# Fitting an antibody to UPF0235 protein KDK74_05485

How does an antibody grip a surface where greasy side chains, exposed backbone and charges of both signs sit side by side? Covering nonpolar atoms is generally favorable, but any polar group stripped of water needs a new partner. That is the problem at this site on UPF0235 protein KDK74_05485 from Opitutaceae, where a helix runs into a loop beside a strand. Nothing here is measured in a lab: the structures and the effect of every change are computed.

The target, possibly one domain of the protein: MNSCLITIKAVPNAARSEIIGWMGDVLKVRLKAPPVDGKANAELCRFLAATLGLPKSAVTLATGGSSREKRVRIEDLTLDEVHRQITRP

The starting antibody Fv: VH: EVQLQESGPGLVKPSETLSLTCTVSGFSLSRYWVSWVRQPPGKGLEWLGVMLSSGKTDYNSVFKSRLTISKDNSKNQVSLKLSSVTAADTAVYYCARTDLSIRAFDYWGQGTLVTVSS VL: DIVLTQSPDSLAVSLGERATINCRASESVSDNGPNTFHWFQQKPGQPPKLLIYRASTRQSGIPDRFSGSGSRTDFTLTISSLQAEDVAVYYCHQHYLSSTTFGGGTKVEIK

Co-folded model of the target and the binder:
Amino acid sequence: MNSCLITIKAVPNAARSEIIGWMGDVLKVRLKAPPVDGKANAELCRFLAATLGLPKSAVTLATGGSSREKRVRIEDLTLDEVHRQITRP
Amino acid sequence: EVQLQESGPGLVKPSETLSLTCTVSGFSLSRYWVSWVRQPPGKGLEWLGVMLSSGKTDYNSVFKSRLTISKDNSKNQVSLKLSSVTAADTAVYYCARTDLSIRAFDYWGQGTLVTVSS
Amino acid sequence: DIVLTQSPDSLAVSLGERATINCRASESVSDNGPNTFHWFQQKPGQPPKLLIYRASTRQSGIPDRFSGSGSRTDFTLTISSLQAEDVAVYYCHQHYLSSTTFGGGTKVEIK
């Protein structure tokens, strides 16, 4: 079973969800959702699944539900594979 | 050699549960995804759901309330159960492997016809 | 869910002529992630066979008369010189988020 945890720094309340870039193994993202009631967390998981071309059950929040720094579990991809698939800005 | 083979009863009575098994060889269910896809006679393809290598599942929302997909890694089997069937569930049922590098169904079983009839 | 609309529903083309099949998605399927749009061929009595993956890449063993193009919402499958063995139903397919869908199919026949 190949899975990884990635560390996300999330910026909520953006006009659209988008990848900002990598800072080492930390992925910075903008999210079009407010930082309340799990809305930003749901949008983060949706956005990453879409970005990686994965079903929604393959991307789940592991830790950091109320934090700007979150850990997300990605099923069936290694960290190196995630880096390769998210290589732009 | 990668192979998938569907098996199960070809005839199911209305209101009962359709049960099928996909037996795989040449690859590991801990490394690949397997989906169930069906095709009513003379109609198009309908995706039913996926079994991820982790054991997690996603289902087509149309079928989610009636559908269970499970797997047994030691037997190389992915199973499908569809409850409360009607004549509309008559179809050829396929299992198909997803190649994770391309995210496409690269190998399919031959399919098995299931007829729902009194 | 993303709806895939294929056109035409059926197509009759003379041997050696070009066949063109279109597929339109109700939402973009290639914005920021890997392209999860694919083409399948299905001959009578057979399971579907992967033909083109990620919109434009031929699967191993597929003749070069098959080509795919397009992005975002509009995709095209082209058979540059139709052969007798190309008589089949062709399906577009996408996997984006939790929306995994097929187009309605296009039946290709010899005129």
């Amino acid at each position: 079973m190949n899975s990884c945890l990635i560390t996300i720094k999330a910026v909520p309340n953006a006009a659209r969800s988008e990848i900002i870039g990598w800072m080492g193994d930390v992925l910075k993202v903008r999210l079009k959702a407010p930082p309340v009631d799990g809305k930003a967390n749901a949008e983060l998981c949706r956005f990453l699944a879409a970005t990686l071309g994965l079903p929604k059950s393959a991307v789940t929040l592991a830790t950091g539900g109320s934090s700007r720094e979150k850990r997300v579990r990605i099923e069936d991809l290694t960290l190196d594979e995630v880096h390769r698939q998210i290589t732009r800005p | 050699e990668v192979q998938l083979q569907e098996s199960g009863p070809g005839l199911v009575k209305p209101s009962e549960t359709l049960s099928l098994t996909c037996t795989v060889s040449g690859f590991s269910l801990s490394r690949y995804w397997v989906s169930w896809v069906r095709q009513p006679p003379g109609k198009g393809l309908e995706w039913l759901g996926v079994m991820l290598s982790s054991g997690k599942t996603d289902y087509n929302s149309v079928f989610k309330s009636r559908l269970t997909i499970s797997k047994d890694n030691s037997k190389n089997q992915v199973s499908l159960k569809l409850s409360s069937v009607t004549a509309a569930d008559t179809a050829v049922y396929y299992c198909a492997r997803t190649d994770l590098s391309i995210r496409a169904f690269d190998y399919w079983g031959q399919g098995t016809l299931v007829t729902v009839s009194s | 869910d993303i709806v895939l609309t294929q056109s035409p529903d059926s197509l009759a083309v003379s041997l050696g002529e070009r066949a063109t099949i279109n597929c339109r998605a109700s939402e973009s399927v290639s914005d920021n992630g890997p392209n999860t749009f694919h083409w399948f061929q299905q001959k009578p009595g057979q399971p579907p066979k992967l033909l083109i993956y990620r919109a434009s890449t031929r699967q191993s063993g597929i003749p070069d008369r098959f080509s795919g193009s397009g992005s975002r919402t509009d995709f095209t499958l082209t058979i540059s010189s139709l052969q007798a063995e190309d008589v089949a139903v062709y399906y577009c397919h996408q996997h984006y988020l939790s929306s995994t869908t097929f187009g309605g199919g296009t039946k290709v026949e010899i005129k």

Residues are numbered sequentially along each chain, without an antibody numbering scheme. Antibody residues are marked VH or VL. Each round is built on, and compared with, the best design so far, called the incumbent.

At the start, VH W33 lies against target L54, P55 and D76 and hydrogen-bonds to the last of these. VH K56 forms a salt bridge with target E75, while VL Y96 and L97 rest on the helix at target A50.

## Round 1: VL H95R

VL H95R is predicted to be helpful. The histidine in CDR-L3 leans on target P55, whereas arginine hydrogen-bonds to the backbone of target G53. Backbone carbonyls near the end of a helix often lack partners, so a long hydrogen-bond donor plausibly suits this spot. VL L97 also gains contact with target A49, and VL S98 loses its packing against target K56. This variant becomes the incumbent.

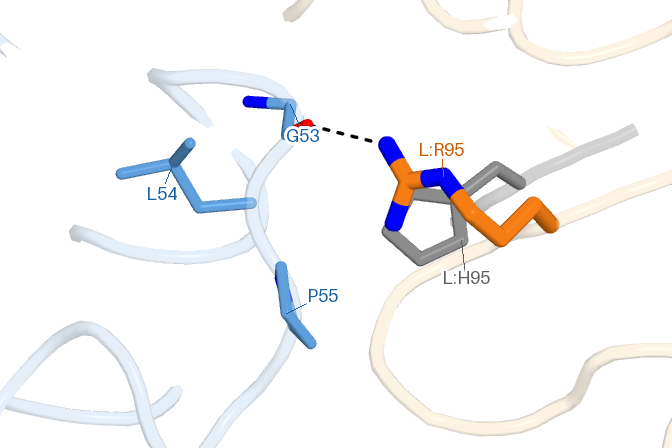
VL H95R near target G53, L54 and P55, with the old side chain in gray, the new one in orange and target residues in blue. Throughout, dashed lines are the polar contacts of just the one model drawn; the description keeps to bonds found in a majority of the models.

## Round 2: VL P34E

Predicted binding is reduced by VL P34E. Proline in CDR-L1 sits against target L52 and G53, but glutamate only grazes target T51. The likely cost is trading nonpolar contact for a charge with no partner. Proline stays.

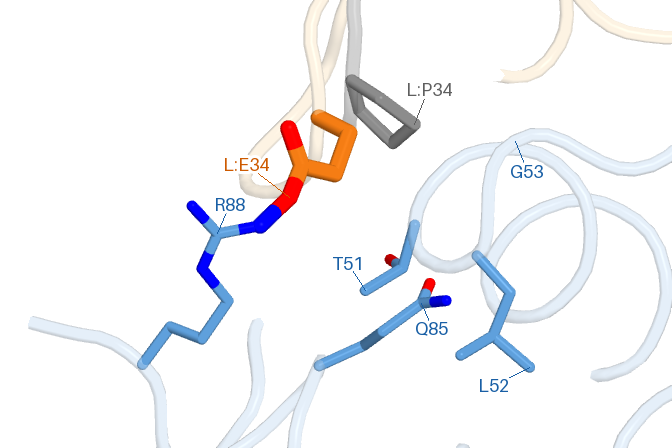
VL P34E beside target T51, L52, G53, Q85 and R88.

## Round 3: VH L52E

VH L52E is predicted to be very harmful. The leucine in CDR-H2 covers target P55 and A58. With glutamate, the complex cannot be modelled reliably, so there are no new contacts to read. A carboxylate is probably a poor match for this nonpolar patch, and the replacement is dropped.

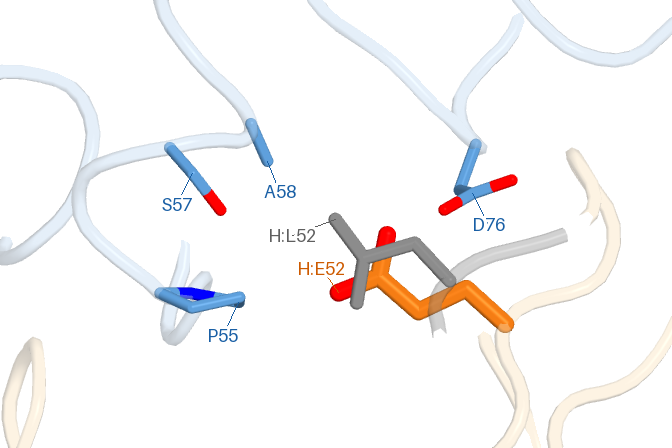
VH L52E with target P55, S57, A58 and D76.

## Round 4: VL Y96E

With VL Y96E, predicted binding is reduced. The CDR-L3 tyrosine rests on target A50, while glutamate merely brushes target A50 and G53. Neighboring VL L97 loses target R46 and A49, and new backbone hydrogen bonds from CDR-H2 do not compensate. The ring seems to help seat this loop on the helix, and it is kept.

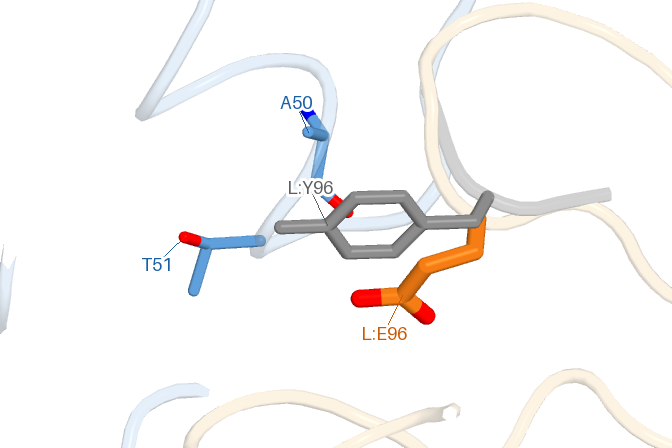
VL Y96E near target A50 and T51, with the old binder laid onto the new pose.

## Round 5: VL P34R

VL P34R is predicted to be harmful. Arginine keeps proline's contact with target L52, gives up target G53, and hydrogen-bonds to target Q85 and the backbone of target T51. Those bonds may not repay the cost of desolvating and immobilizing a flexible, charged side chain. Neither charge has suited this position, and the incumbent stands.

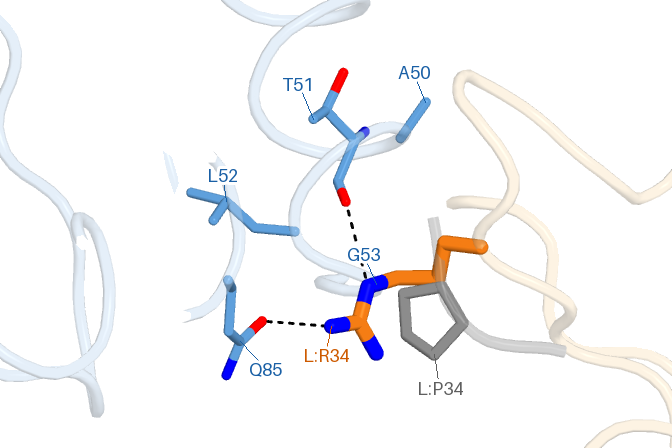
VL P34R among target A50, T51, L52, G53 and Q85.

## Round 6: VH S54G

VH S54G is predicted to be harmless, with binding essentially unchanged. In CDR-H2, serine's contact with target E75 gives way to backbone hydrogen bonds from VH G54 and S53 to target D76, while VH D58 loses its bond to target S57. The exchanges appear to balance. With no clear gain, serine remains.

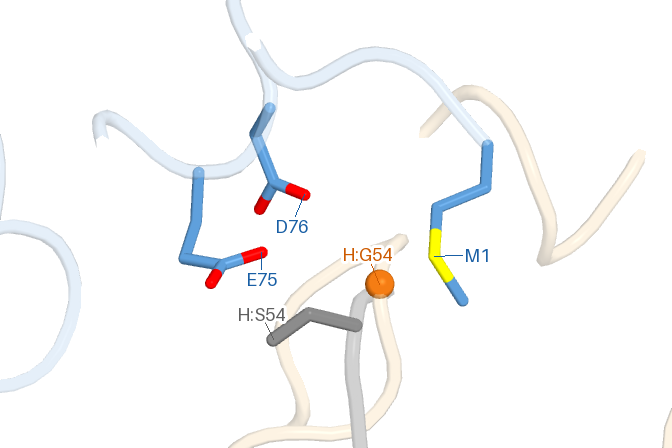
VH S54G near target M1, E75 and D76.

## Round 7: VH K56A

Predicted binding is sharply reduced by VH K56A. This CDR-H2 lysine lies along target E75 and forms a salt bridge with it. Alanine can do neither and only skims target S57. Although VH D58 and VL S98 gain contacts with target K56, the result suggests that the charge pair is a major anchor. Lysine is retained.

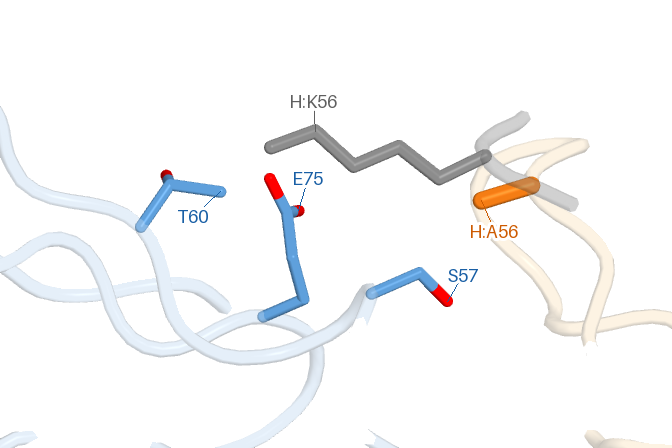
VH K56A with target S57, T60 and E75.

## Round 8: VH L52T

VH L52T is predicted to be strongly harmful. Threonine still reaches target P55 but loses leucine's contact with target A58. Farther away, VH D58 loses its bond to target S57, and VL L97 loses target R46 and A49. Since a neutral residue also fares badly here, the position probably needs nonpolar bulk. The incumbent holds.

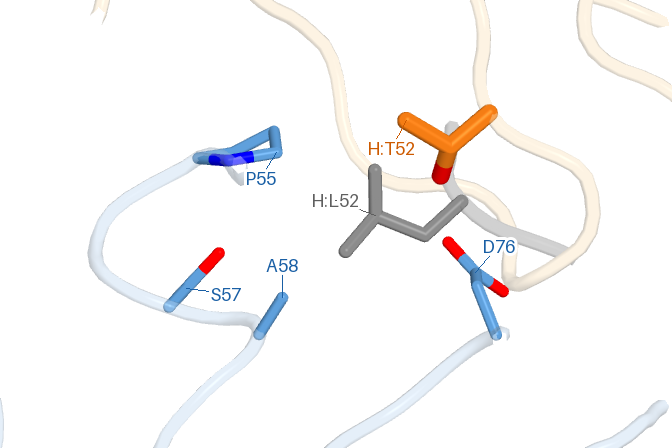
VH L52T beside target P55, S57, A58 and D76.

## Round 9: VH S54A/D58G/R103L

Together, VH S54A/D58G/R103L leave predicted binding greatly reduced. In the incumbent, VH S54 touches target E75 and VH D58 bonds to target S57. VH R103, in CDR-H3, bonds to target Q85 and the backbone of target L52 and G53. The new side chains cannot make such bonds, but the variant has no trustworthy pose and no single replacement can be blamed. All are discarded.

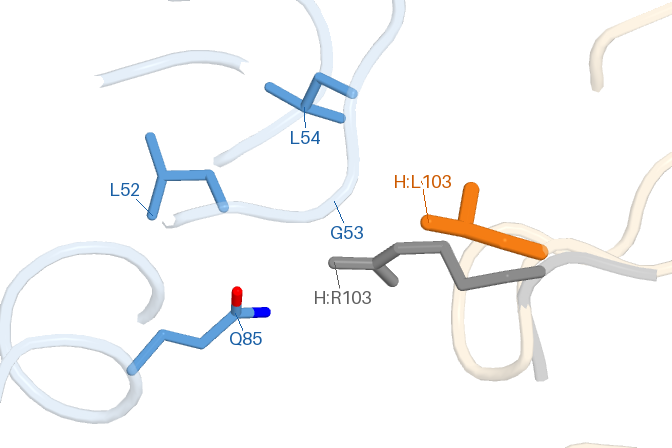
VH R103L near target L52, G53, L54 and Q85, with the variant laid onto the earlier design's pose.

## Round 10: VH R31N/S54Y and VL L97I

The combination of VH R31N/S54Y and VL L97I is predicted to be very harmful. Beforehand, VH R31 in CDR-H1 has no stable contact, VH S54 meets target E75, and VL L97 nestles among target R46, A49, A50 and K56. Afterward the binder's placement is uncertain. A bulky tyrosine or isoleucine's different branching could spoil the fit, but the effects cannot be separated. None is kept.

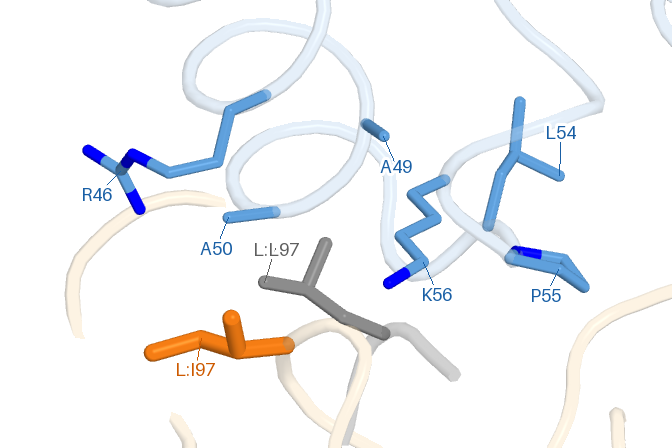
VL L97I with target R46, A49, A50, L54, P55 and K56.

## Round 11: VL S98Y

VL S98Y reduces predicted binding. The CDR-L3 serine hydrogen-bonds to the backbone of target K56, whereas tyrosine only leans against that residue. VH D58 gains contacts with the same lysine, but VL L97 loses target A49. A compact polar group seems to fit better than a ring, so serine stays.

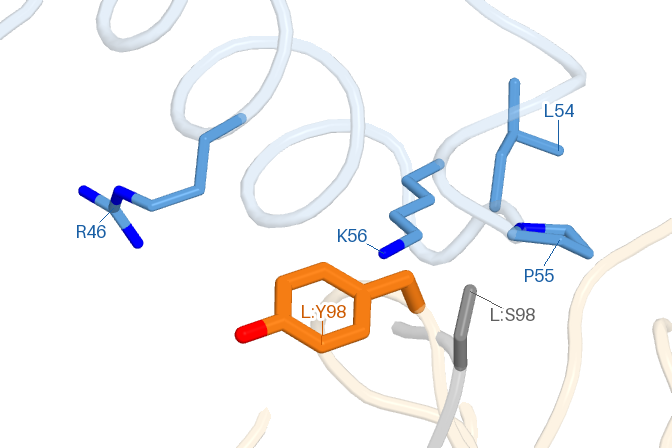
VL S98Y near target R46, L54, P55 and K56.

## Round 12: VH T57D/R103Y and VL D31A

Predicted binding is reduced with VH T57D/R103Y and VL D31A. VH position 57 stays at the fringe of target S57, and VL position 31, in CDR-L1, loses its faint contact with target R46 and A50. VH Y103 keeps arginine's bonds to target L52 and Q85, loses the one to target G53, and adds packing across target L52 to L54. VH D58 loses its bond to target S57, while VH S53 gains a backbone bond to target D76. These mixed changes do not clearly explain the outcome, and the set is dropped.

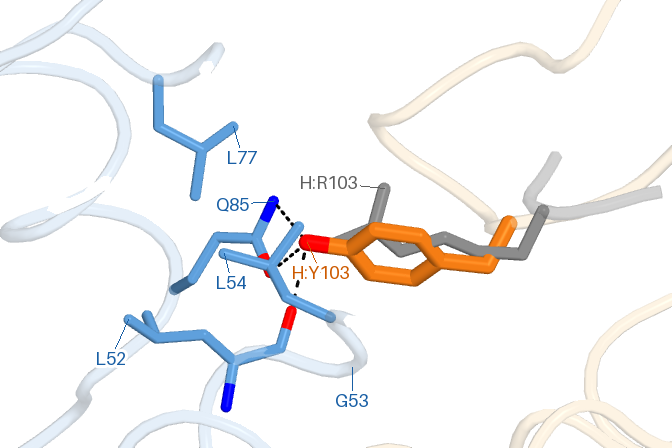
VH R103Y among target L52, G53, L54, L77 and Q85.

## Round 13: VH S53A/D58L and VL S98D

VH S53A/D58L with VL S98D is predicted to be helpful. VH A53 bonds to target D76 through its backbone, so serine's hydroxyl appears dispensable. VH L58 exchanges aspartate's bond to target S57 for nonpolar contact with target P55. VL D98 preserves the backbone bond to target K56 and also lies against that lysine, where a negative charge should be comfortable. Elsewhere, VL D31 gains packing with target A50 and VH W33 loses packing with target D76. The credit belongs to the set, which enters the incumbent.

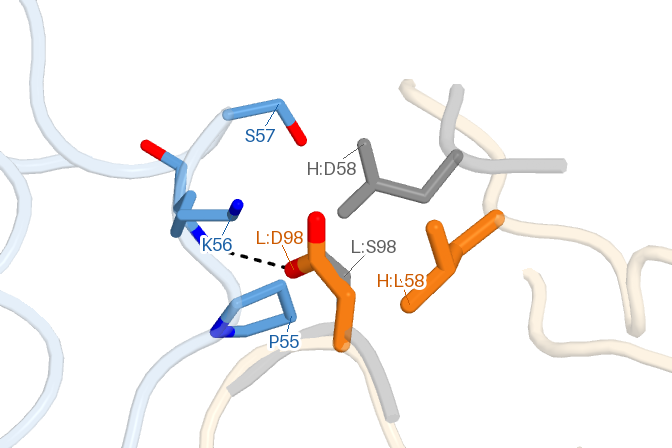
VL S98D and VH D58L beside target P55, K56 and S57.

## Round 14: VH A53N/L100E and VL D98T

VH A53N/L100E plus VL D98T leaves predicted binding much reduced. The incumbent has VH A53 bonded to target D76, VH L100 of CDR-H3 against that same aspartate, and VL D98 holding target K56. The variant yields no dependable arrangement. Repulsion between the new glutamate and target D76 is a reasonable suspect, though it is not tested alone. The incumbent remains.

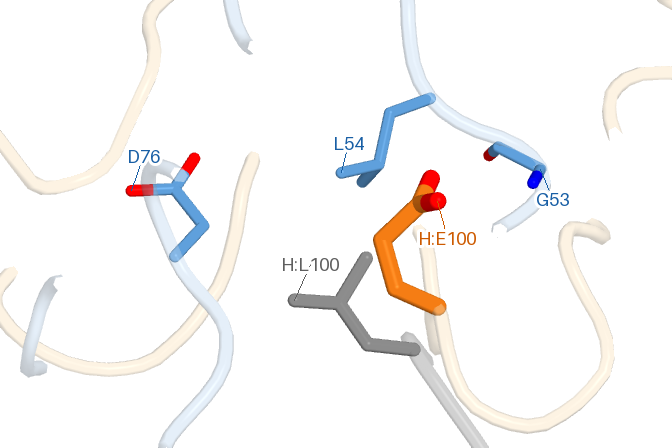
VH L100E near target G53, L54 and D76, with the variant laid onto the earlier design's pose.

## Round 15: VL P34I

Predicted binding is improved by VL P34I. Proline contacts target L52, yet isoleucine only brushes target T51 and Q85, so direct packing does not explain the gain. CDR-H3 does engage further: the backbone of VH L100 bonds to target Q85, and VH R103 adds a bond to target T51's backbone and packing against target L52. CDR-H2 meanwhile loses contacts with target P55, S57 and E75. Unlike glutamate or arginine, isoleucine may let the loops resettle without bringing in a charge. It is carried forward.

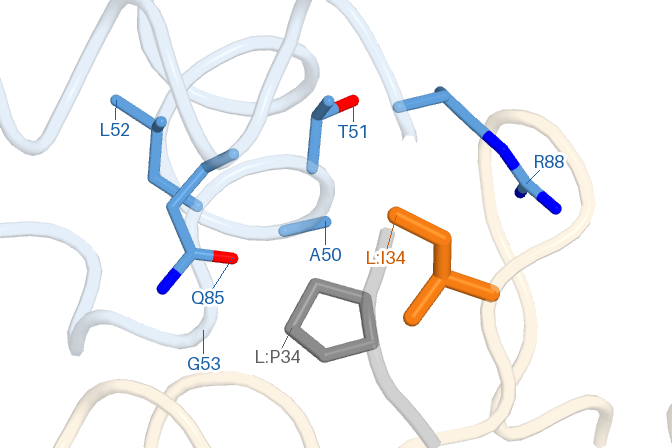
VL P34I with target A50, T51, L52, G53, Q85 and R88.

## Round 16: VH L52Y/R103L and VL D31S

VH L52Y/R103L together with VL D31S is predicted to be helpful. VH L52 by now only grazes target P55 and D76, whereas tyrosine settles against the proline, as aromatic rings often do. VH L103 gives up arginine's bonds to target A50, T51 and Q85 and simply rests on target G53. VL S31 trades a salt bridge with target R46 and contact with target F47 for a hydrogen bond to target T51, staying against target A50. VH K56 regains a bond to target S57's backbone, while VH L58 and VL D98 lose contact with target P55.

The set joins the incumbent, with no replacement isolated as the cause. VH R103L also appears in round 9, which shows why a combination's outcome cannot be assigned to each member.

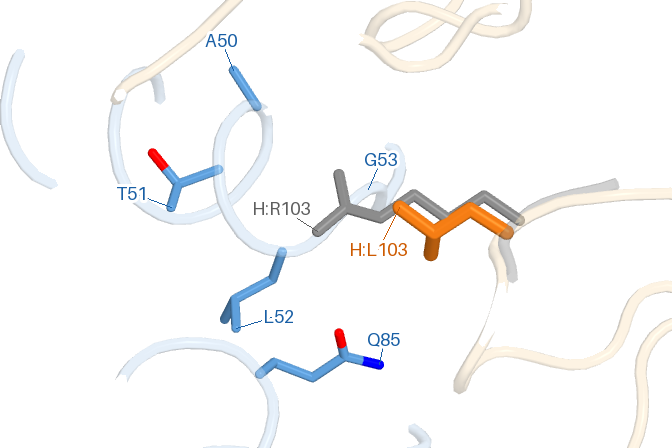
VH R103L near target A50, T51, L52, G53 and Q85.

## Round 17: VH L100F

VH L100F is predicted to be harmful. Leucine fits among target L54, D76 and L77. Phenylalanine keeps target L77 and the backbone bond to target Q85, and lies against that glutamine, but loses target L54 and D76. VH K56 also loses its bond to target S57. Both side chains are nonpolar, so shape probably makes the difference. Leucine stays.

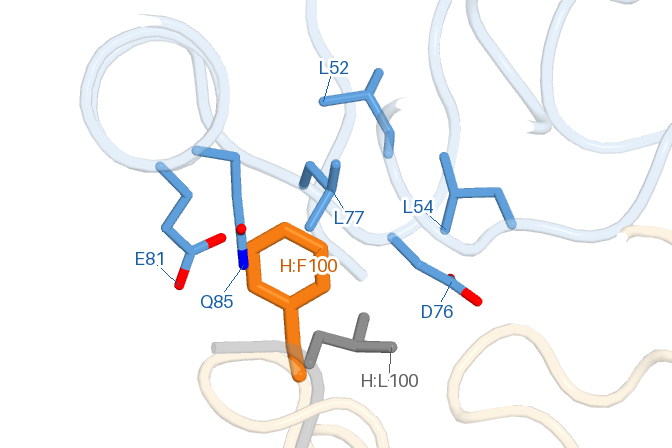
VH L100F among target L52, L54, D76, L77, E81 and Q85.

## Round 18: VL D98L

With VL D98L, predicted binding is reduced. Aspartate holds target K56 by packing and a backbone hydrogen bond, while leucine lies against target A50 and G53 in a shifted pose. VH W33 and Y52 pick up target G53, but the tryptophan loses target P55 and its bond to target D76, and VH K56 loses its bond to target S57. The polar link at VL position 98 may help keep the whole interface in register. Aspartate is retained.

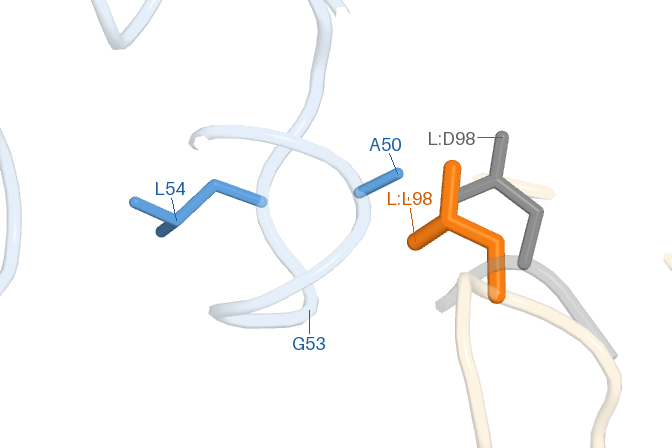
VL D98L near target A50, G53 and L54, with the old binder laid onto the new pose.

## The resulting design

The best design is the incumbent from round 16, carrying VH L52Y/S53A/D58L/R103L and VL D31S/P34I/H95R/S98D. Its interface is modelled with confidence, and its predicted binding is greatly improved over the start.

Its sequences: VH: EVQLQESGPGLVKPSETLSLTCTVSGFSLSRYWVSWVRQPPGKGLEWLGVMYASGKTLYNSVFKSRLTISKDNSKNQVSLKLSSVTAADTAVYYCARTDLSILAFDYWGQGTLVTVSS VL: DIVLTQSPDSLAVSLGERATINCRASESVSSNGINTFHWFQQKPGQPPKLLIYRASTRQSGIPDRFSGSGSRTDFTLTISSLQAEDVAVYYCHQRYLDSTTFGGGTKVEIK

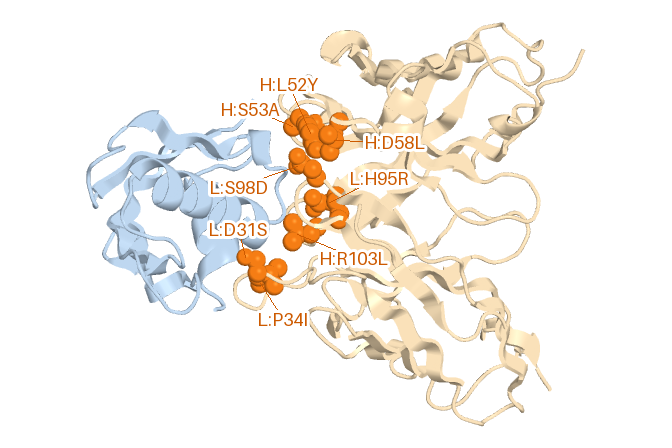
The whole final complex, with the target in pale blue, the binder in pale orange and side chains that differ from the start as orange spheres.

## What this target wants

The predictions favor a binder that covers the loop from target G53 to K56 with nonpolar surface while pairing with its backbone. VH W33 and a bulky residue at VH 52, leucine or tyrosine, cover target P55. Leucine at VH 100 fits target L54 and L77, arginine at VL 95 reaches the backbone of target G53, and serine or aspartate at VL 98 bonds to that of target K56.

On one flank, the models favor lysine at VH 56 opposite target E75, with target D76 held by VH W33 and the CDR-H2 backbone. On the other, VL Y96 and L97 cover the helix around target A50, and an uncharged, nonpolar residue is preferred at VL 34. The final model also has VH R31 paired with target E81 and VL N32 against target I19, F47 and T51, though neither is tested alone.

The predictions disfavor either charge at VL 34, glutamate at VL 96, glutamate or threonine at VH 52, loss of the VH 56 lysine, phenylalanine at VH 100, and large hydrophobic side chains at VL 98. Extra hydrogen bonds do not reliably improve predicted binding, so judge each replacement by its fit and by what happens to its neighbors.